Fitting a helical minibinder to a bacterial endonuclease domain

How does a small protein hold a surface that is oily in the middle and charged at the edges? Our target, a putative restriction endonuclease domain-containing protein from bacteria, offers aromatic rings and prolines bordered by arginines and glutamates. A binder must cover the first group without stranding the charges of the second.

Target sequence: MATTAQTVRRKRRYTEEDLKRLPRDGYKYELVNGRIRQVPTGGRHGELGAGLTARLWNHVRRWAKVYDSSTGFRMNSGNIRSPDVSVLRKERLEGGKSPEDFINGAPDLAVEIVSPSERPAEIYAKLGEYFESGAQEVWLIFPERKQVHRYTPSLQVQVLNENEVLTTPLLPDFELPLRELFEEA

Starting binder, 71 residues: DDDDDESDEELFEEFEEKLKKAGIDPEDEDFQEVKKFLRKIKDPKRKKQHFELFLFLAEMSKEYEERERRQ

The two are predicted to dock like this:
Amino acid sequence: MATTAQTVRRKRRYTEEDLKRLPRDGYKYELVNGRIRQVPTGGRHGELGAGLTARLWNHVRRWAKVYDSSTGFRMNSGNIRSPDVSVLRKERLEGGKSPEDFINGAPDLAVEIVSPSERPAEIYAKLGEYFESGAQEVWLIFPERKQVHRYTPSLQVQVLNENEVLTTPLLPDFELPLRELFEEA
Amino acid sequence: DDDDDESDEELFEEFEEKLKKAGIDPEDEDFQEVKKFLRKIKDPKRKKQHFELFLFLAEMSKEYEERERRQ
Repeated sequence: MATTAQTVRRKRRYTEEDLKRLPRDGYKYELVNGRIRQVPTGGRHGELGAGLTARLWNHVRRWAKVYDSSTGFRMNSGNIRSPDVSVLRKERLEGGKSPEDFINGAPDLAVEIVSPSERPAEIYAKLGEYFESGAQEVWLIFPERKQVHRYTPSLQVQVLNENEVLTTPLLPDFELPLRELFEEA
Repeated sequence: DDDDDESDEELFEEFEEKLKKAGIDPEDEDFQEVKKFLRKIKDPKRKKQHFELFLFLAEMSKEYEERERRQ
């Protein structure tokens, strides 16, 4: 019996290179505070993300890139975050083109479709990290509550219900009727 | 301005009472971490908004955990 052979070890801190070497098992991962965490992949989550991606892309494609949840962004902290949907102005990209590697800094808009299993402290940490890393807006989408919370860098928040239309100075002339976003999503 | 710290403590007392009414322990680890974030917000109106958002998140998390236990 080798009960004394168990070593109390500090948890290993993973790096960006470790994240890149993960097996291709069909899941998506983020690097957060030296740990690798799995990103949600449910059908309703994906449907909401795809619908929003399409609406944003159609509106901003002349001046910005729109990314889905497969894109990693390097935070100032060293974390790698993968927002469900993101918008990044082309002038922030070398030559206006998407790199092959992770993107430095937060996108101008980061959208998170929030799972009820996610701890509040984790959500707030993510919110702060995006703004520290250059985000201009963060949207939190709550499918069960059919609400969107729109945050600015000054931490002002606009809470929008299903019967409202999301507009923002960040996306001139963009209108997102939330009933349309949440319909059959 | 100079009185914001005293008003701040009154706000956090109010926040903690609301937590208790919602069945949330004020010493909860998530609230203690979010409290650090709230203290950085100087505008009392904005601070209250973010506390209400924490309550919203905590209620969702609590409901999720309750569903898991009933399985």

All structures and outcomes here come from computation, and none from a binding measurement. Substitutions are always in the binder, whose second and third helices face the target. Each design is made from, and compared with, the best one so far, called the template.

Problem. Binder E63 and R67, in helix 3, form salt bridges with target R145 and E144, respectively. Does E63->L + R67->E weaken predicted binding?

Solution. Yes, greatly. No reliable bound arrangement emerges, so the new contacts are unknown. Removing one charge and reversing the other probably costs both ion pairs.

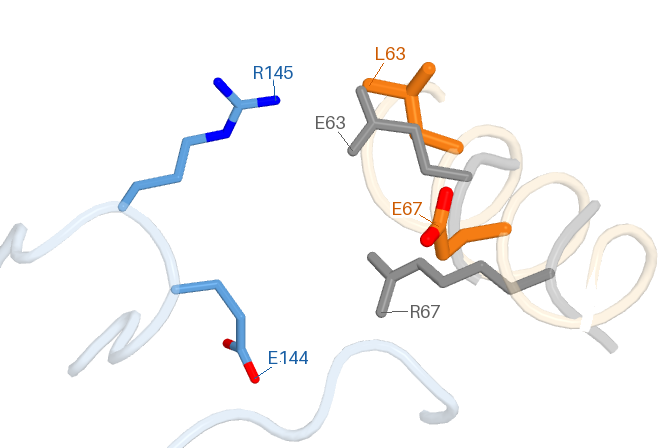
E63->L + R67->E near target E144 and R145, with old side chains gray, new ones orange and target residues blue. The close-ups each come from a single predicted structure, whose polar contacts are dashed; the text follows the consensus of the predictions, so the two can differ.

Problem. Binder D30, in helix 2, pairs with target R119 and touches A121, while loop residue I41 meets target L155. Does D30->L + I41->L weaken or strengthen the modelled association?

Solution. It weakens it sharply, leaving the binder's placement uncertain. Losing the acid seems the more drastic change, but this pair cannot separate the effects.

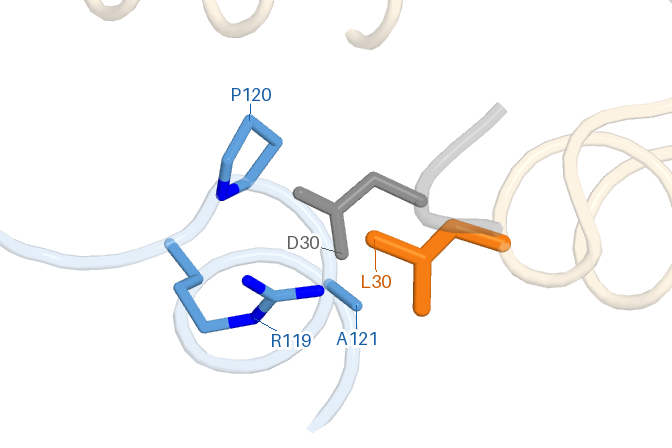
D30->L beside target R119, P120 and A121.

Problem. Take that same aspartate, the partner of target R119, on its own. True or false: the D30->I variant is predicted to bind less tightly than the template.

Solution. True, much less tightly. Isoleucine still touches target A121 but loses R119, and binder F56 loses target Q147. A hydrocarbon apparently cannot stand in for the salt bridge.

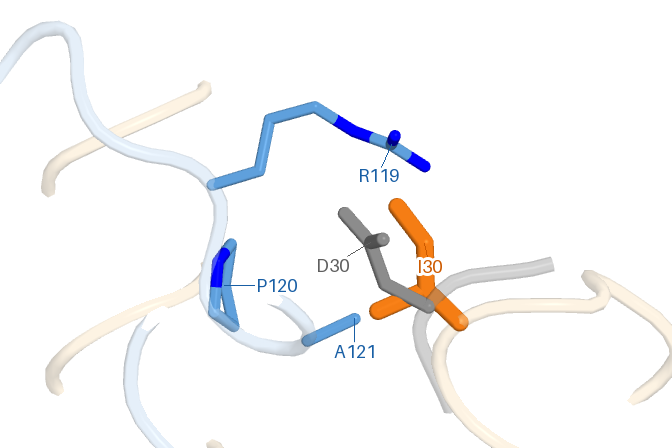
D30->I beside target R119, P120 and A121.

Problem. Binder E29, in helix 2, only grazes target R119, whereas R67 pairs with target E144. Is E29->Q + R67->E predicted to bind more strongly?

Solution. No, it appears to bind more weakly. Neither new residue keeps hold of the target. The lost E144 pairing is the likelier cause, though R67->E is not tested alone.

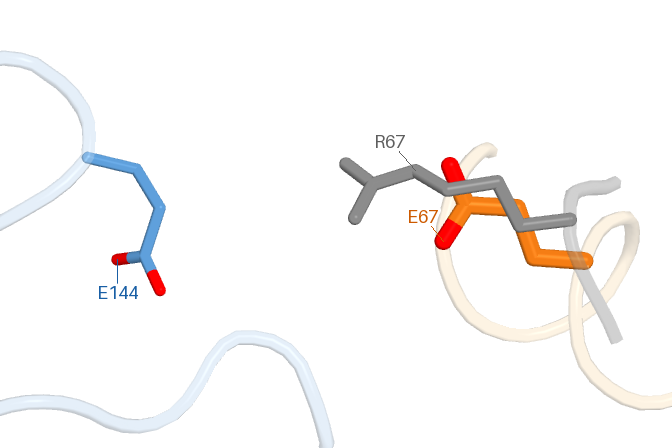
R67->E near target E144.

Problem. Binder Y64, in helix 3, lies against target P116 and S117. Tell me if Y64->Q compromises predicted binding.

Solution. Yes, severely. Glutamine reaches the same residues, although binder R46 loses target L155. The contacts explain little, but a polar amide may cover proline less well than a ring does.

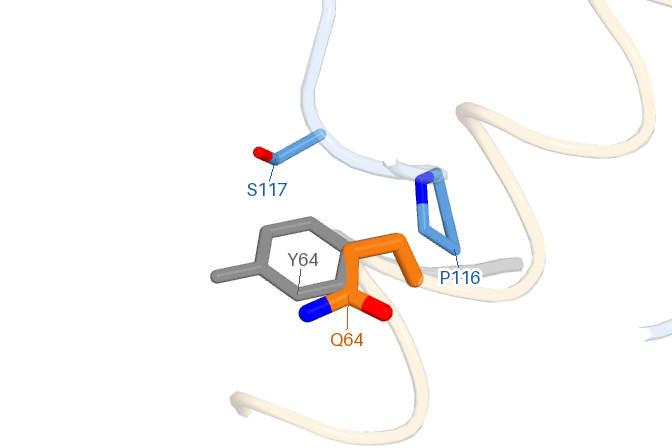
Y64->Q against target P116 and S117.

Problem. Binder V34 touches target Y124. In helix 3, R46 hydrogen-bonds to the backbone of target S154 and touches L155 and Q156, while F56 rests among target F142, R145, Q147 and H149. Does V34->I + R46->F + F56->M make a weaker binder in the model?

Solution. Yes, weaker. I34 keeps target Y124, but F46 retains only Q156, and M56 only F142 and R145. Binder E63 also loses its salt bridge. Any of these losses could contribute.

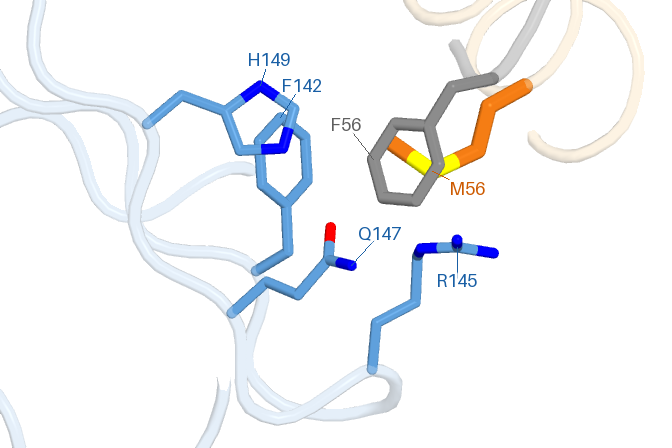
F56->M among target F142, R145, Q147 and H149.

Problem. Binder D30 and E63 pair with target R119 and R145, and E59 brushes R145. Does D30->R + E59->I + E63->N weaken or strengthen the predicted association?

Solution. It weakens it greatly, and the model finds no convincing way to seat the binder. Stripping acids from beside both arginines, while adding a positive charge, probably spoils the electrostatic match.

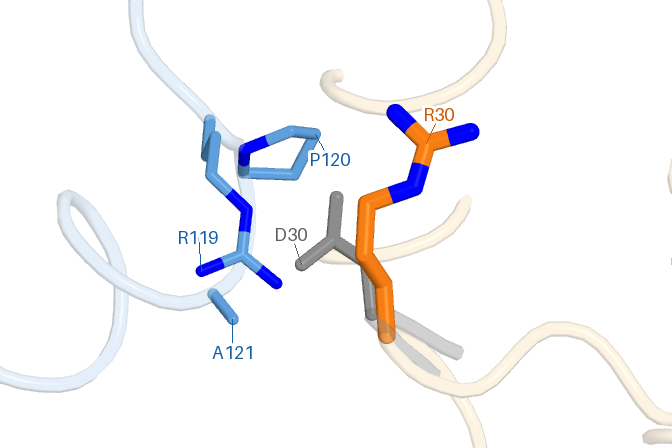
D30->R beside target R119, P120 and A121.

Problem. Binder F54, in helix 3, covers target P120. True or false: F54->L is expected to loosen binding.

Solution. True. Leucine touches target P120 and Y124, but the binder shifts. Its D28 and D30 gain salt bridges to target R119 and R37, respectively, while D30 comes near the like charge of target E122. Binder F37 loses target Y124, and R46 loses L155. A flat ring may seat the helix better on the proline.

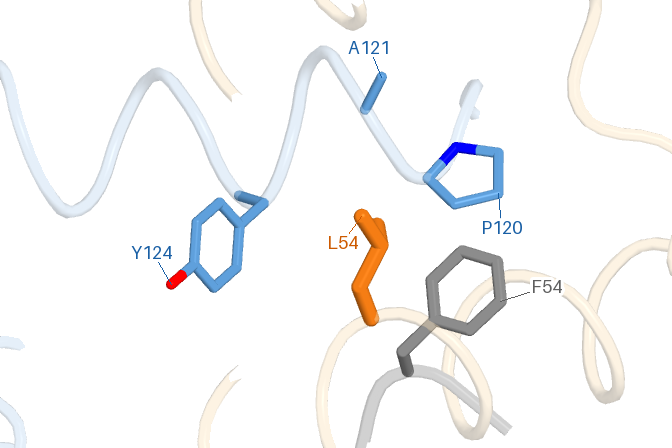
F54->L near target P120, A121 and Y124.

Problem. Return to binder E63 and its salt bridge with target R145. Is E63->R predicted to bind more strongly?

Solution. No, far more weakly. Positive now faces positive, and contacts with target L155, V157 and Q147 disappear. Repulsion is a likely contributor, and the earlier designs with neutral replacements are consistent with the acid itself mattering.

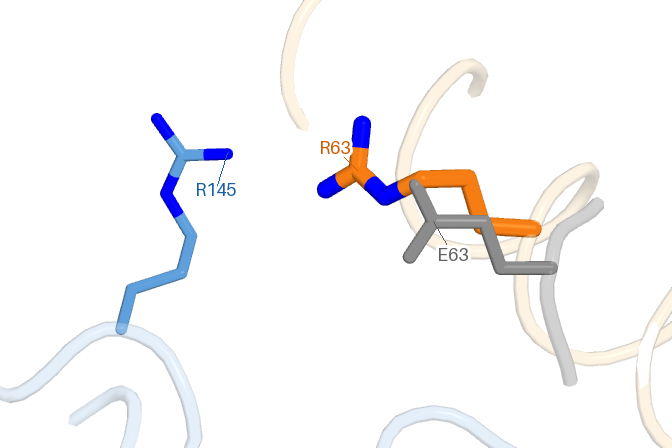
E63->R facing target R145.

Problem. In helix 3, binder M60 contacts target P116, F142 and R145, while S61 just skims P116 and P120. Tell me if M60->H + S61->K compromises predicted binding.

Solution. It doesn't; it strengthens it, and this becomes the template. H60 keeps target F142 and R145, adding a hydrogen bond to the latter. K61 lies along target P120 and hydrogen-bonds to the backbone of P116.

The binder also shifts: E33 pairs with target R119, H50 makes a new hydrogen bond to Y124, and L53 reaches L127, while binder F37, I41 and R46 leave target L155. The added polar contacts plausibly outweigh those losses, but neither substitution can claim the gain alone.

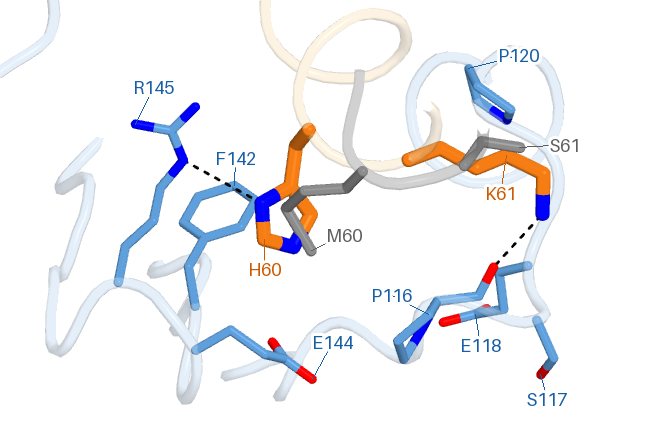
M60->H + S61->K near target P116, P120, F142 and R145.

Problem. Binder F54 still sits over target P120. Does F54->Y make the predicted binding weaker?

Solution. No, stronger, and the template takes up Y54. Tyrosine touches target P120 and A121, and binder D30 gains a hydrogen bond to the A121 backbone. Unlike leucine, it keeps the ring, and its extra reach may help settle this edge.

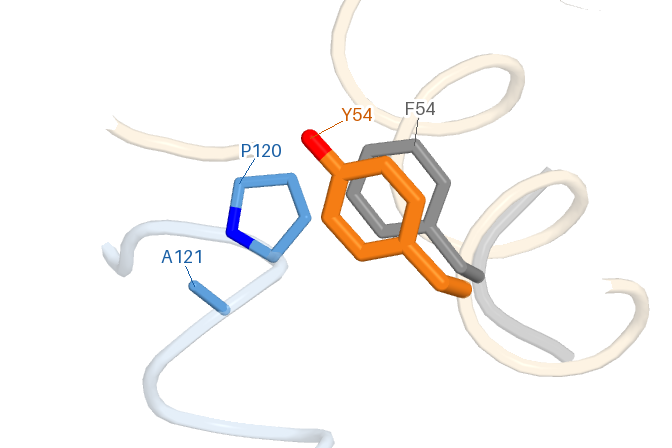
F54->Y over target P120 and A121.

Problem. Binder F56 now nestles against target F142, R145 and H149. Does F56->W weaken or strengthen the computed association?

Solution. It weakens it. Tryptophan has the same neighbors, so the contacts leave the loss unexplained. Perhaps phenylalanine's size and shape simply fit better.

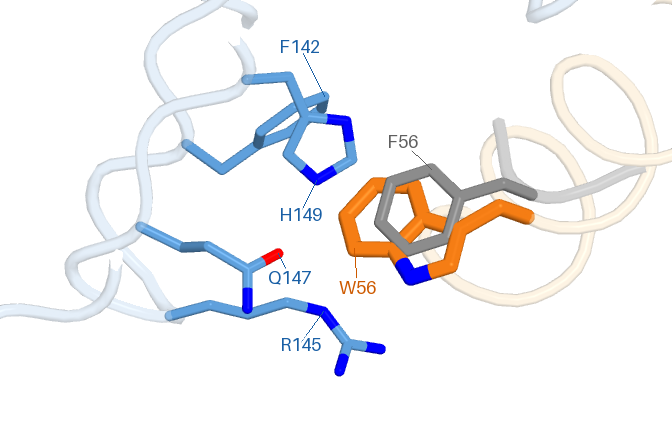
F56->W among target F142, R145, Q147 and H149.

Problem. In helix 2, binder E33 pairs with target R119 and touches A121, and V34 meets A121 and Y124. Binder F56 contacts target F142, R145 and H149. True or false: E33->Q + V34->F + F56->Y is predicted to bind less tightly.

Solution. True, by a wide margin. Q33 trades the salt bridge for a hydrogen bond, F34 loses target A121, and Y56 hydrogen-bonds to target R145 and Q147 but leaves F142. Binder K61 loses its backbone bond, and L53 and A58 lose target L127 and P120. The new hydrogen bonds apparently cannot repay all this, though no single cause is isolated.

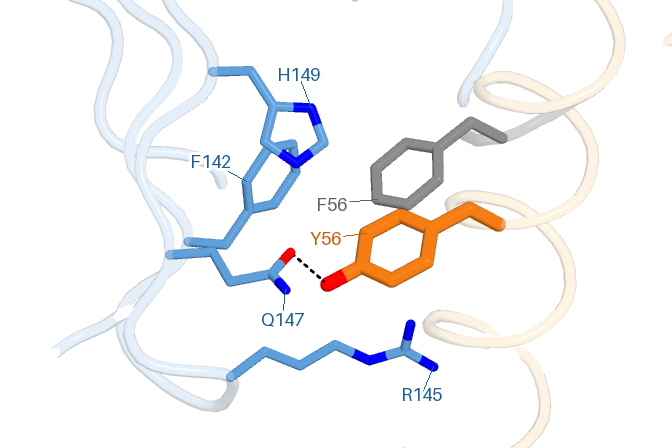
F56->Y among target F142, R145, Q147 and H149.

Problem. Binder E29 has no lasting partner, F37 in helix 2 leans on target Y124, and Y64 now touches target P116 and E144. Is E29->D + F37->K + Y64->M predicted to bind more strongly?

Solution. Yes, it appears to, and all three enter the template. D29 stays free, while K37 and M64 keep their predecessors' partners, so the contacts do not reveal the reason. Lysine's carbon chain can lie along a ring, and methionine may suit proline better than glutamine does, but the credit cannot be divided.

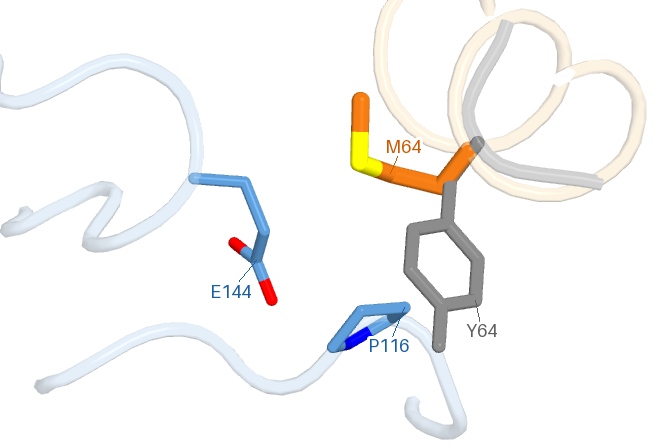
Y64->M beside target P116 and E144.

Problem. In helix 3, binder Q49 grazes target S154 and L155, H60 touches target F142 and hydrogen-bonds to R145, and E68 has no regular partner. Tell me if Q49->A + H60->Y + E68->K compromises predicted binding.

Solution. No, binding appears intact, but without a gain the template stays. A49 remains marginal and K68 unengaged. Y60 keeps target F142 and R145 and adds V114, which may offset its missing hydrogen bond.

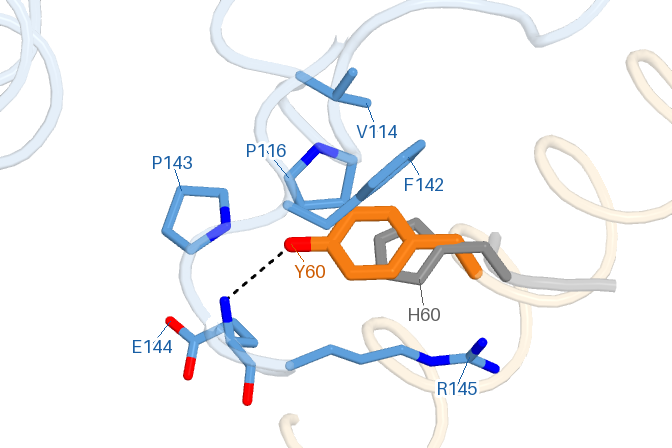
H60->Y near target V114, F142 and R145.

Problem. Binder D5, in helix 1, makes no persistent contact with the target. Does D5->S weaken predicted binding?

Solution. No, it is about the same, and the template is kept. Serine also has no partner, so this charge probably lies too far away to matter.

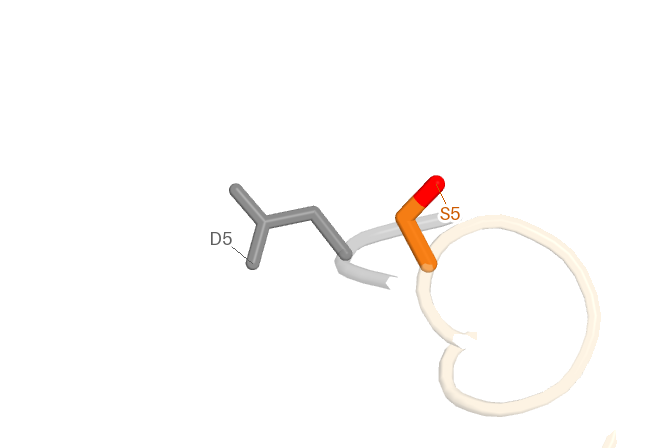
D5->S, with no target residue close enough to draw.

Problem. Binder S7, also in helix 1, is likewise free of the target. Does S7->L weaken or strengthen the modelled association?

Solution. It does neither appreciably, so the template stands. Leucine finds no target surface to cover, which presumably leaves its hydrophobicity unused.

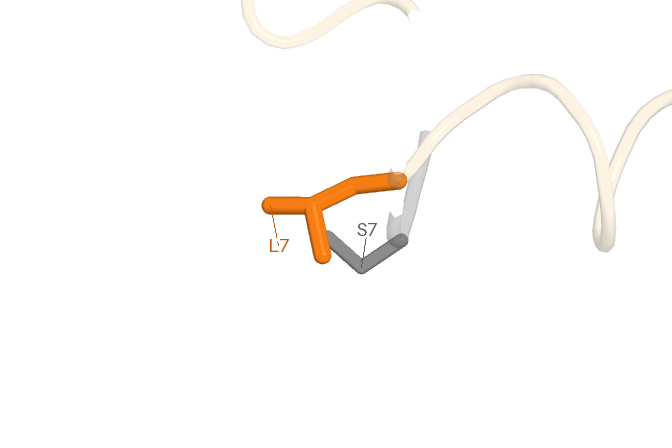
S7->L, with no target residue near enough to show.

The best design overall carries E29->D + F37->K + F54->Y + M60->H + S61->K + Y64->M. It is predicted to bind far better than the starting binder, with a confidently modelled interface.

Final sequence: DDDDDESDEELFEEFEEKLKKAGIDPEDDDFQEVKKKLRKIKDPKRKKQHFELYLFLAEHKKEMEERERRQ

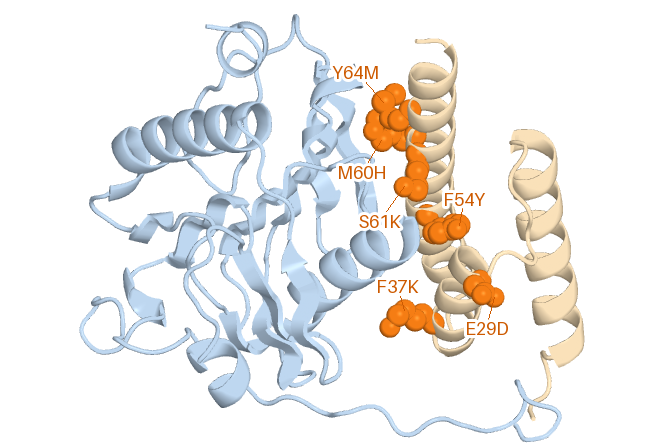
The final complex, with the target pale blue, the binder pale orange and side chains that differ from the start as orange spheres.

So what does this target want? The predictions favor acids facing its arginines: binder D30 and E33 at target R119, and E63 at R145. Single substitutions support D30 and E63 most directly.

Between these anchors, they favor close nonpolar contact. Binder V34, H50, L53, L57 and K37 gather around target Y124, and L57 also reaches P120, I123 and F142, although H50, L53 and L57 are never varied. Position 54 does best with a ring over target P120, preferably tyrosine, and position 56 with phenylalanine against F142, R145 and H149.

Further along helix 3, the favored combination is histidine at 60 (tyrosine appears tolerated), lysine at 61 reaching the target P116 backbone, and a largely nonpolar residue such as methionine at 64.

The predictions argue against removing or reversing the anchoring acids, putting leucine at 54 or glutamine at 64, and enlarging F56. They also caution against glutamate at 67 near target E144, and show no benefit from the helix 1 substitutions tried.